The target was D-alanyl carrier protein, a small bacterial protein that carries D-alanine for the modification of teichoic acids. The site was a mostly helical surface, with a patch of exposed hydrophobic side chains bordered by glutamates and a partly polar loop. The binder was an antibody Fv. All structures and binding effects described here are model predictions, and experiments might show something different.

Target sequence: MKEKVLEIFIEVTGNDEISEDLDLNLFDAGLLDSLAIIEVLLQLEEKLGIKLQPTDLEREDMSTVNKLTAFLENRK

Starting design: VH: EVQLVQSGAEVKKPGSSVKVSCKASGYSFSLHLYSWVRQAPGQGLEWMGEIFLFLGLLYYAQKFQGRVTITADESTSTAYMELSSLRSEDTAVYYCARLGLLTRAAQYWGQGTLVTVSS VL: NFMLTQPHSVSESPGKTVTISCTRSSGDIGSDDIQWYQQRPGSAPTTVIYRNNFRPSGVPDRFSGSIDSSSNSASLTISGLKTEDEADYYCQSYDSSINTIVFGGGTKLTVL

Folding the sequences together gives this model.
Amino acid sequence: MKEKVLEIFIEVTGNDEISEDLDLNLFDAGLLDSLAIIEVLLQLEEKLGIKLQPTDLEREDMSTVNKLTAFLENRK
Amino acid sequence: EVQLVQSGAEVKKPGSSVKVSCKASGYSFSLHLYSWVRQAPGQGLEWMGEIFLFLGLLYYAQKFQGRVTITADESTSTAYMELSSLRSEDTAVYYCARLGLLTRAAQYWGQGTLVTVSS
Amino acid sequence: NFMLTQPHSVSESPGKTVTISCTRSSGDIGSDDIQWYQQRPGSAPTTVIYRNNFRPSGVPDRFSGSIDSSSNSASLTISGLKTEDEADYYCQSYDSSINTIVFGGGTKLTVL
């Protein structure tokens, strides 16, 4: 799970340094915005088959690699 | 498989309007970006505008500003493009396309709708 | 805002390699990603390259893309040319500063 979440965030942000700190807050770092959030959700469906609407989570649930991973693992 | 199915060919008189539909299959219609591109006979591709319903983003190419109206209806998973004050130069095949949100690369294209403007 | 310029036509023999250029008129070619579309007569375009050098699933690996800062251009390269590659090819970019899609004028590839 975590490896796939990391891959998605790297692709969406274009930033490979995310792999160096999985607790980096991606909103505070300026790497995620409203449009990037939607793209992450679309890639979760495309790559992992996980279907989420934007209303299924808060920004804090996806603010880091580790937080989004935990959110996804706790849904099932 | 994602499909974009467009409305059928139309013959229009100068000065009238045309509204082309593009029905998308698949999940989460409002979370995708839909763009309109036309191609006059023997000519290249020309971008007209795009809509992203979820964030309310709507952009038009400057050339069509004031004549084009792009809308979408989530309940029917259908995007629309309306072009008003038609002229013979507007004779073209009109395509809808679903673009990547960040890349603006077309992922899927509709089959195209021929609009012929003649008297 | 910028324009993308392509040669009007190119031709090459089957089995050979062809390169189609796409030159950006202002600003750096590397500032905004380049897409490439193939369009056969009577058909909708299909994407052969996105984000400068990525291939969608199902596109043969003989299609490749690159960018070159010194000439301020992108290139679509097709190796091992086949007669089925005969088509029109368009480059496309996106100017996020004015939210505008920009297409090149198109290149007719003839495979002789």
């Amino acid at each position: 799970m975590k490896e796939k979440v990391l891959e998605i965030f790297i692709e969406v942000t274009g930033n490979d340094e995310i792999s160096e700190d999985l607790d980096l807050n991606l909103f505070d770092a300026g790497l995620l915005d409203s449009l990037a959030i939607i793209e992450v959700l679309l890639q979760l469906e495309e790559k992992l088959g996980i279907k989420l609407q934007p209303t299924d989570l808060e920004r804090e649930d996806m603010s880091t690699v580790n937080k989004l991973t935990a959110f996804l693992e706790n849904r099932k | 498989e994602v499909q974009l199915v467009q409305s059928g060919a139309e013959v229009k008189k100068p000065g009238s309007s045309v509204k082309v539909s593009c029905k998308a299959s698949g999940y989460s219609f409002s979370l995708h970006l839909y763009s309109w591109v036309r191609q006059a006979p023997g000519q290249g591709l020309e971008w007209m505008g795009e809509i992203f319903l979820f964030l309310g983003l709507l952009y038009y190419a400057q050339k069509f500003q004031g004549r084009v109206t792009i809308t979408a209806d989530e309940s029917t998973s259908t995007a629309y493009m309306e072009l008003s004050s038609l002229r013979s130069e507007d004779t073209a095949v009109y395509y809808c396309a679903r673009l990547g949100l960040l890349t603006r690369a077309a992922q899927y294209w509709g089959q195209g709708t021929l609009v012929t403007v003649s008297s | 805002n910028f324009m993308l310029t392509q040669p009007h036509s190119v031709s090459e023999s089957p089995g050979k390699t062809v390169t189609i250029s796409c030159t950006r008129s202002s600003g750096d070619i590397g500032s905004d990603d380049i897409q490439w579309y193939q369009q056969r007569p009577g058909s909708a375009p299909t994407t052969v390259i996105y984000r400068n050098n990525f291939r969608p699933s199902g596109v043969p690996d003989r299609f490749s893309g690159s960018i070159d800062s010194s000439s301020n251009s992108a290139s679509l390269t097709i190796s091992g040319l086949k007669t089925e590659d005969e088509a029109d090819y368009y480059c496309q970019s996106y100017d996020s500063s004015i939210n505008t899609i920009v297409f090149g004028g198109g290149t007719k590839l003839t495979v002789l």

HC and LC mark the binder's heavy and light chains, each numbered sequentially rather than by an antibody scheme. At the start, HC L31, H32, F52, F54, L55 and L101 covered the patch formed by target L35, I38, L42 and P54, while HC L102 reached target V12, L35 and E39. At one edge, HC Y27 and S28 hydrogen-bonded to target Q53. At another, LC R51 bonded to the backbone of target E11. Each round was built on the best design so far, called the template.

## Round 1: HC G100->L

HC G100->L, when placed in the template, was predicted to be unfavorable to binding. The glycine, in CDR-H3, had no steady contact with the target, and the leucine variant could not be placed on the target with confidence. The loop, with the neighbors it had here, may have been unable to accommodate a larger, less flexible residue. The change was dropped.

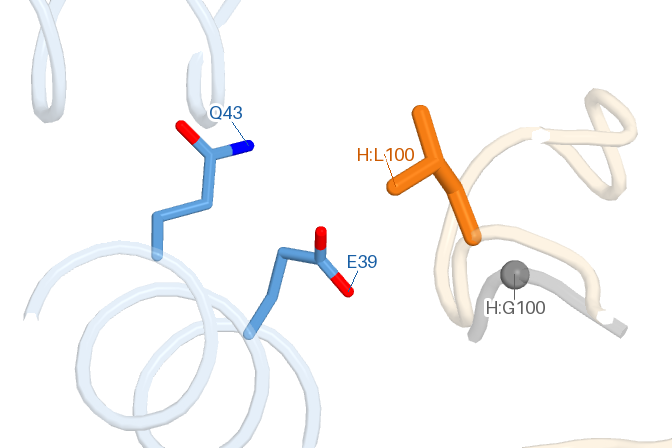
HC G100->L is shown near target E39 and Q43, with the old residue in gray, the new one in orange and the target's residues in blue. Here and below, any dashes link polar atoms that lie close in one sampled model; the description keeps to bonds found in a majority of the models.

## Round 2: HC Y27->T

The binder bearing HC Y27->T was predicted to stick to the target about as well as the template. The CDR-H1 tyrosine had rested against target E45 and K51 and hydrogen-bonded to target Q53. Threonine instead offered a hydrogen bond to target E45. Elsewhere, HC L102 left target V12, and LC R51 lost its bond to target E11. The ring appeared dispensable, perhaps because the new polar contact offset the losses. The template kept its tyrosine.

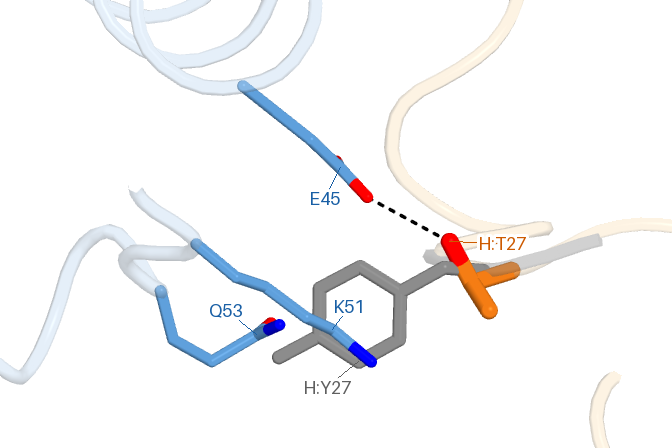
HC Y27->T is shown with target E45, K51 and Q53.

## Round 3: HC S28->T/L31->I

With HC S28->T/L31->I, the modelled complex seemed more loosely bound. In CDR-H1, the serine had bonded to target Q53 and the leucine had lain against target I38 and P54. No reliable arrangement emerged for the variant. Both replacements branch close to the backbone and could have crowded the loop, but this round could not separate their effects. Neither was kept.

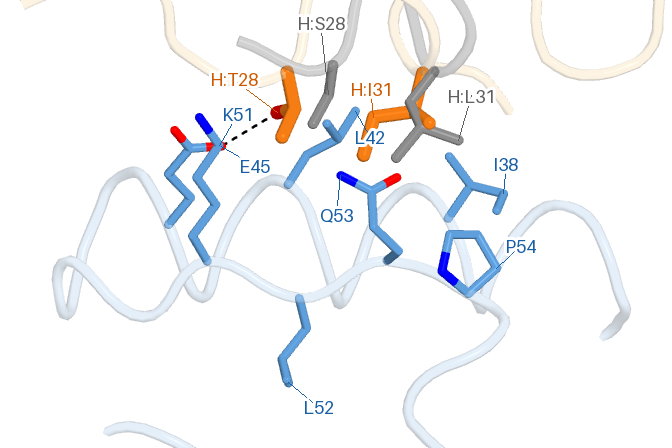
HC S28->T/L31->I is shown with nearby target residues, including I38, Q53 and P54.

## Round 4: HC H32->M/LC R51->K

Placing HC H32->M/LC R51->K in the template appeared to weaken predicted binding. The histidine had touched target L42, and the CDR-L2 arginine had bonded to the backbone of target E11. The variant's position was too uncertain to show what replaced these contacts. Lysine keeps the charge but has less reach and fewer hydrogen-bond donors than arginine, which may have mattered, although the methionine could also have been responsible. Both were discarded.

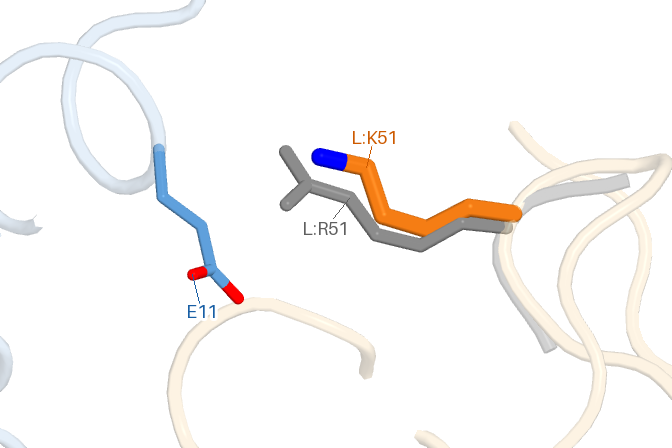
LC R51->K is shown beside target E11, with the variant laid onto the earlier design's pose.

## Round 5: HC S28->T

The binder bearing HC S28->T alone was expected to hold the target less well than the template. The serine's bond to target Q53 could no longer be traced, since the complex had no dependable geometry. Threonine retains a hydroxyl, so its extra methyl group was the likely difficulty. This change could have accounted for the loss in round 3, leaving the effect of HC L31->I unknown. Serine stayed.

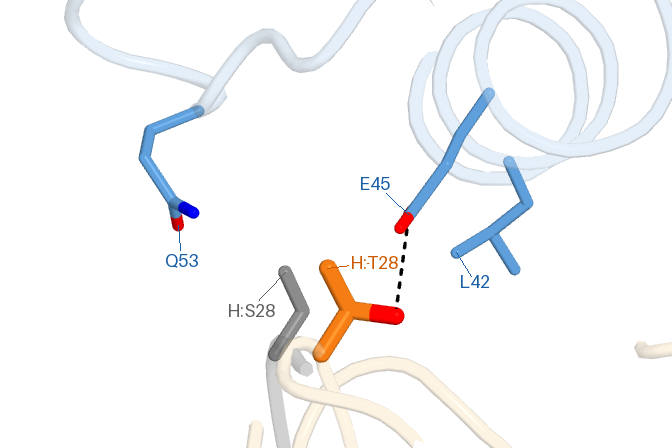
HC S28->T is shown with target L42, E45 and Q53.

## Round 6: HC R104->G

With HC R104->G, the computed complex seemed less tightly bound. This CDR-H3 arginine had only grazed target L35, and the variant had no clear placement, so contacts did not explain the loss. Glycine may have made the loop too mobile, or removed a useful positive charge near an acidic target. The template was unchanged.

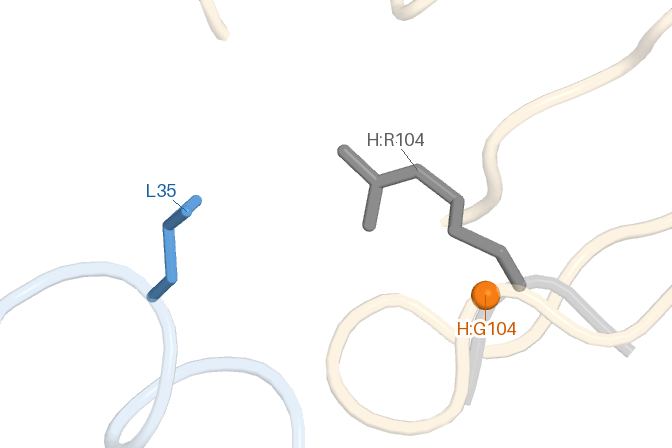
HC R104->G is shown beside target L35.

## Round 7: HC Y27->R/S28->T

HC Y27->R/S28->T, introduced into the template, was modelled as unfavorable to binding. It replaced both hydrogen-bond partners of target Q53, including the ring that lay against target E45 and K51. Arginine could in principle pair with target E45, but no trustworthy structure supported this. Since HC S28->T had already done worse alone, the arginine could not be blamed. Neither change was retained.

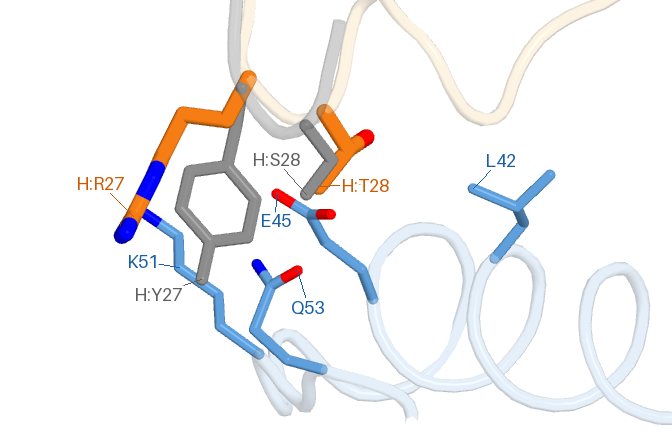
HC Y27->R/S28->T is shown with target L42, E45, K51 and Q53.

## Round 8: HC F54->Y/L101->P/L102->V/LC I101->V

The binder bearing HC F54->Y/L101->P/L102->V/LC I101->V was predicted to stick better than the template. In CDR-H2, HC Y54 kept the phenylalanine's contacts with target I38 and P54. LC position 101, in CDR-L3, had no steady contact before or after.

The contacts shifted mainly in CDR-H3. HC P101 touched only target I38, where leucine had also reached L35 and L42. HC V102 gave up target V12, kept target L35 and E39, and added a backbone hydrogen bond to that glutamate. HC T103 also leaned on and bonded to target E39, while HC L31 gained target L42. Proline restricts the backbone and may have shaped the loop to present hydrogen-bond donors to the carboxylate, but no single change could be credited. All four entered the template.

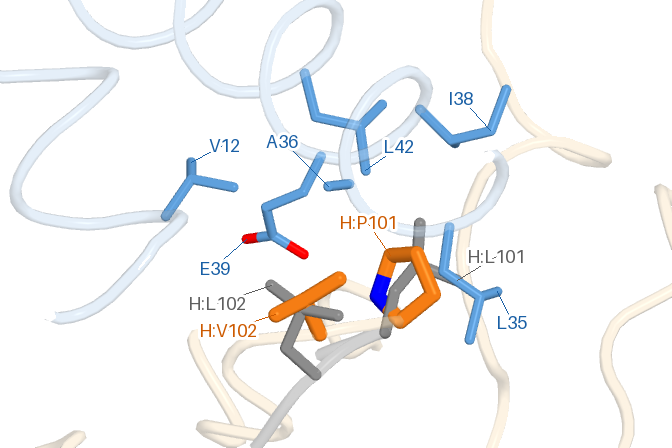
HC L101->P/L102->V is shown with target V12, L35, A36, I38, E39 and L42.

## Round 9: HC G100->L

With HC G100->L, the modelled complex seemed more tightly bound. In this template the glycine lightly brushed target E39 and L42. Leucine settled against target E39, whose methylene groups offer a nonpolar surface, and HC P101 gained contact there too. HC T103 lost its contacts with that glutamate, and HC L31 left target L42.

The same change had done worse in round 1. The remodelled CDR-H3 had plausibly made room for it, so the earlier result applied only to the earlier sequence. The leucine was carried forward.

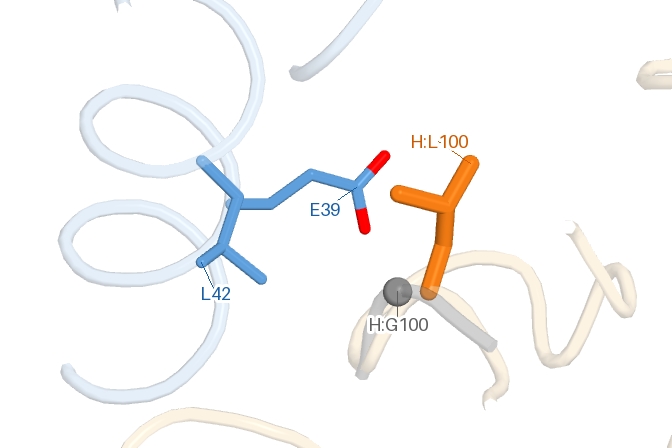
HC G100->L is shown with target E39 and L42.

## Round 10: HC F52->I

HC F52->I, when placed in the template, was predicted to be highly unfavorable to binding. The CDR-H2 phenylalanine had covered target L35 and I38, whereas isoleucine made no lasting contact. The binder shifted on the target, and HC Y54 lost target P54. Isoleucine is also hydrophobic, so its shape, branched next to the backbone, may have been the problem. It was dropped.

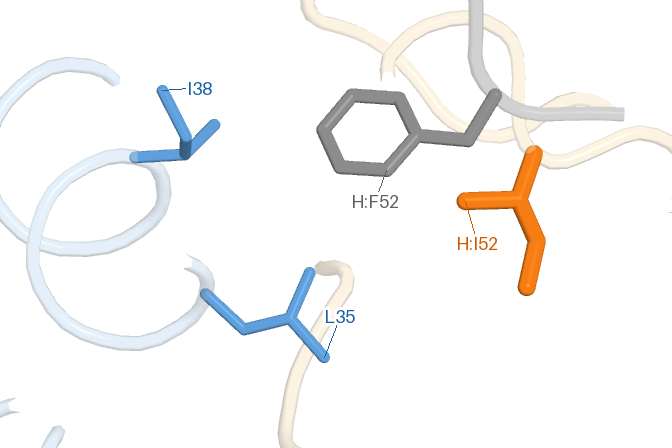
HC F52->I is shown with target L35 and I38.

## Round 11: HC H32->N

The binder bearing HC H32->N was computed to stick about as well as the template. Asparagine lay against target L42, as histidine had. HC L100 gained target L42, HC T103 formed a backbone hydrogen bond to target E39, and HC Y108 met target E46, while HC S28 lost its bond to target Q53. The added contacts brought no clear advantage, and histidine remained.

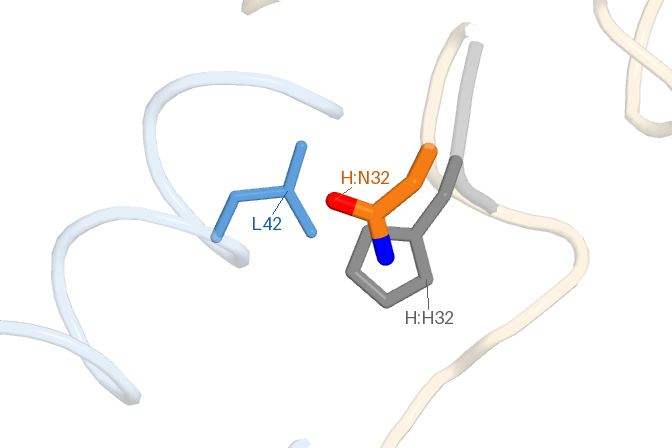
HC H32->N is shown beside target L42.

## Round 12: HC P101->V/V102->S

With HC P101->V/V102->S, the predicted complex seemed far more loosely bound. In the template, the proline sat against target E39 and L42, and the valine touched target L35, A36 and E39 while bonding to the glutamate through its backbone. The variant could not be docked reliably. Losing proline's rigidity, putting a small polar residue against a hydrophobic surface, or both could have undone this region. Neither change was kept.

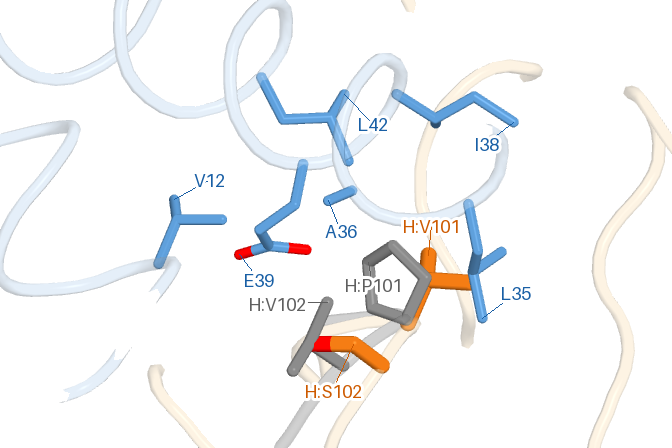
HC P101->V/V102->S is shown with target V12, L35, A36, I38, E39 and L42.

## Round 13: HC F52->L/LC F54->K

Placing HC F52->L/LC F54->K in the template appeared to strengthen predicted binding. HC L52 only skimmed target L35, where the ring had covered L35 and I38, but HC L55 gained target I38 and HC L31 regained target L42. In CDR-L2, phenylalanine had rested on target E11, which lysine scarcely reached. HC Y108 lost a hydrogen bond to target E46.

Leucine branches farther from the backbone than isoleucine and may have let its neighbors settle closer. Lysine may also have suited the acidic edge through longer-range attraction. Their effects were not separated, and both joined the template.

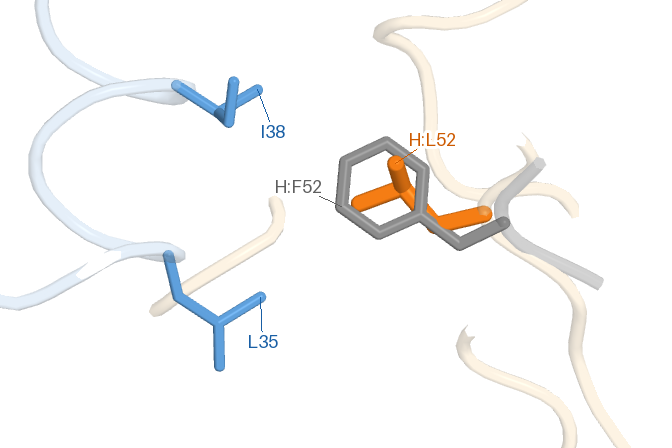
HC F52->L is shown with target L35 and I38.

## Round 14: LC D33->P

The binder bearing LC D33->P was predicted to hold the target better than the template. Neither residue at this CDR-L1 position made steady contact, so the effect was presumably indirect. HC P101 gained target L35, and HC S28 lost its bond to target Q53. Proline may have steadied the neighboring loops, or removing a negative charge may have eased repulsion from the target. The change was carried forward.

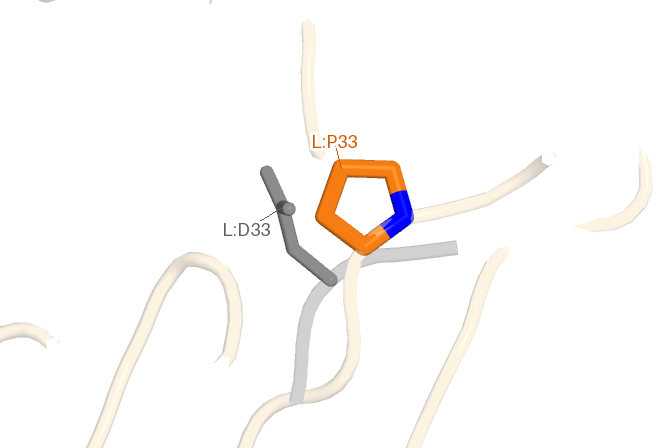
LC D33->P is shown with no target residue close enough to be drawn.

## Round 15: HC H32->Q/LC D32->N

With HC H32->Q/LC D32->N, the modelled complex seemed about as tightly bound as before. Glutamine preserved the contact with target L42, and LC position 32 had no steady contact in either form. Removing another CDR-L1 negative charge thus gave no evident benefit, at least in this pairing. The template stayed as it was.

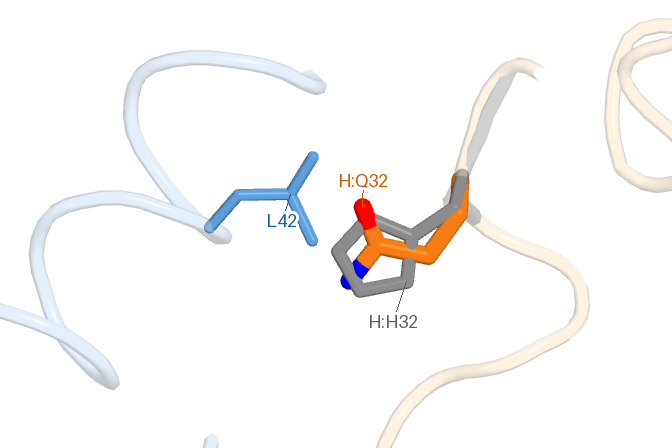
HC H32->Q is shown beside target L42.

## Round 16: HC L53->Q

HC L53->Q, when placed in the template, seemed inconsequential for predicted binding. Although it lay in CDR-H2 beside interface residues, neither side chain engaged the target steadily, which probably explained why a polar replacement was tolerated. It was not adopted.

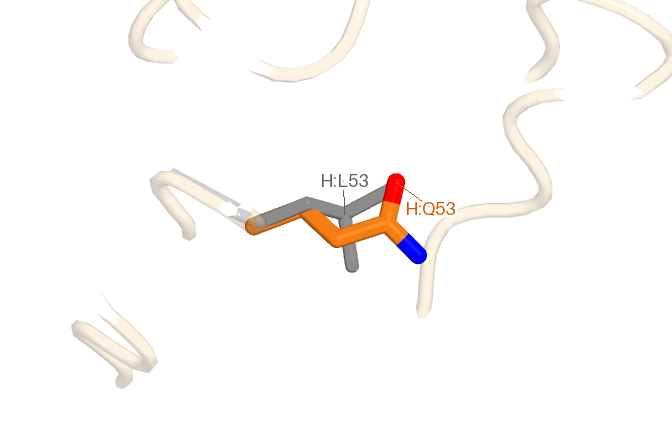
HC L53->Q is shown with no target residue near enough to appear.

## Round 17: HC H32->Q

The binder bearing HC H32->Q alone was expected to stick about as well as the template. Glutamine again took over the contact with target L42, although HC P101 lost its own contact there. Together with the asparagine result, this suggested that the position did not need histidine's ring. The change was not kept.

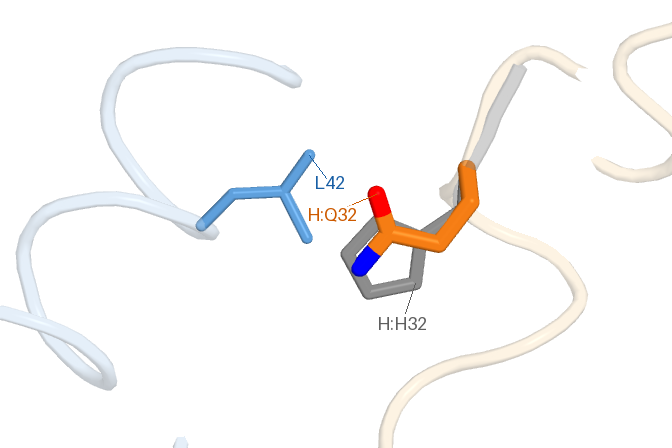
HC H32->Q is shown with target L42.

## The resulting design

The best design was the template from round 14, which was predicted to bind far better than the starting design and had a confidently modelled interface. It carried HC F52->L/F54->Y/G100->L/L101->P/L102->V and LC D33->P/F54->K/I101->V.

Final sequence: VH: EVQLVQSGAEVKKPGSSVKVSCKASGYSFSLHLYSWVRQAPGQGLEWMGEILLYLGLLYYAQKFQGRVTITADESTSTAYMELSSLRSEDTAVYYCARLLPVTRAAQYWGQGTLVTVSS VL: NFMLTQPHSVSESPGKTVTISCTRSSGDIGSDPIQWYQQRPGSAPTTVIYRNNKRPSGVPDRFSGSIDSSSNSASLTISGLKTEDEADYYCQSYDSSINTVVFGGGTKLTVL

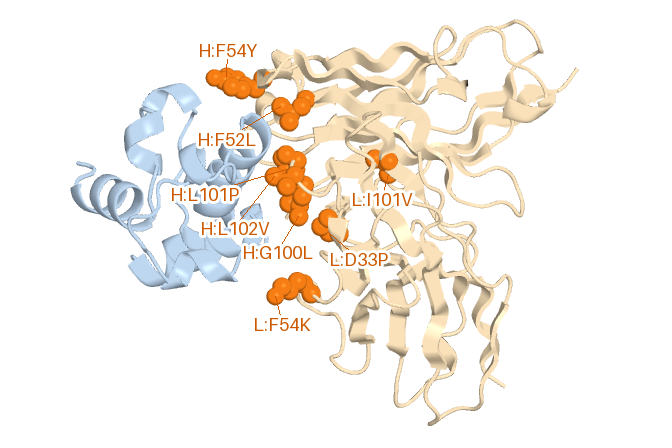
The whole final complex is shown with the target in pale blue, the binder in pale orange and the side chains that differ from the start as orange spheres.

## What the predictions favored

The predictions favored hydrophobic cover over target L35, I38, L42 and P54, supplied by leucines at HC 31 and 55, an aromatic ring at HC 54, and CDR-H3. In that loop, HC L100, P101 and V102 gathered around target E39, combining nonpolar contact with a backbone hydrogen bond. Leucine at HC 100 helped only after the round 8 changes, so these residues are best treated as a unit.

At the edges, LC Y50 hydrogen-bonded to target E11, LC R51 bonded to the backbone of target E11 and V12 and lay against G14, and HC Y27 rested on target K51. There was room for threonine at HC 27, asparagine or glutamine at HC 32, and glutamine at HC 53. Proline at LC 33 was favored without steady contact, as was leucine at HC 52 paired with lysine at LC 54.

The predictions weighed most heavily against isoleucine at HC 52 and against exchanging the HC 101 and 102 pair for valine and serine. In the starting design they also disfavored threonine at HC 28, glycine at HC 104, and methionine at HC 32 combined with lysine at LC 51. Even conservative changes at HC 28 and 52 deserve caution when they add a branch next to the backbone.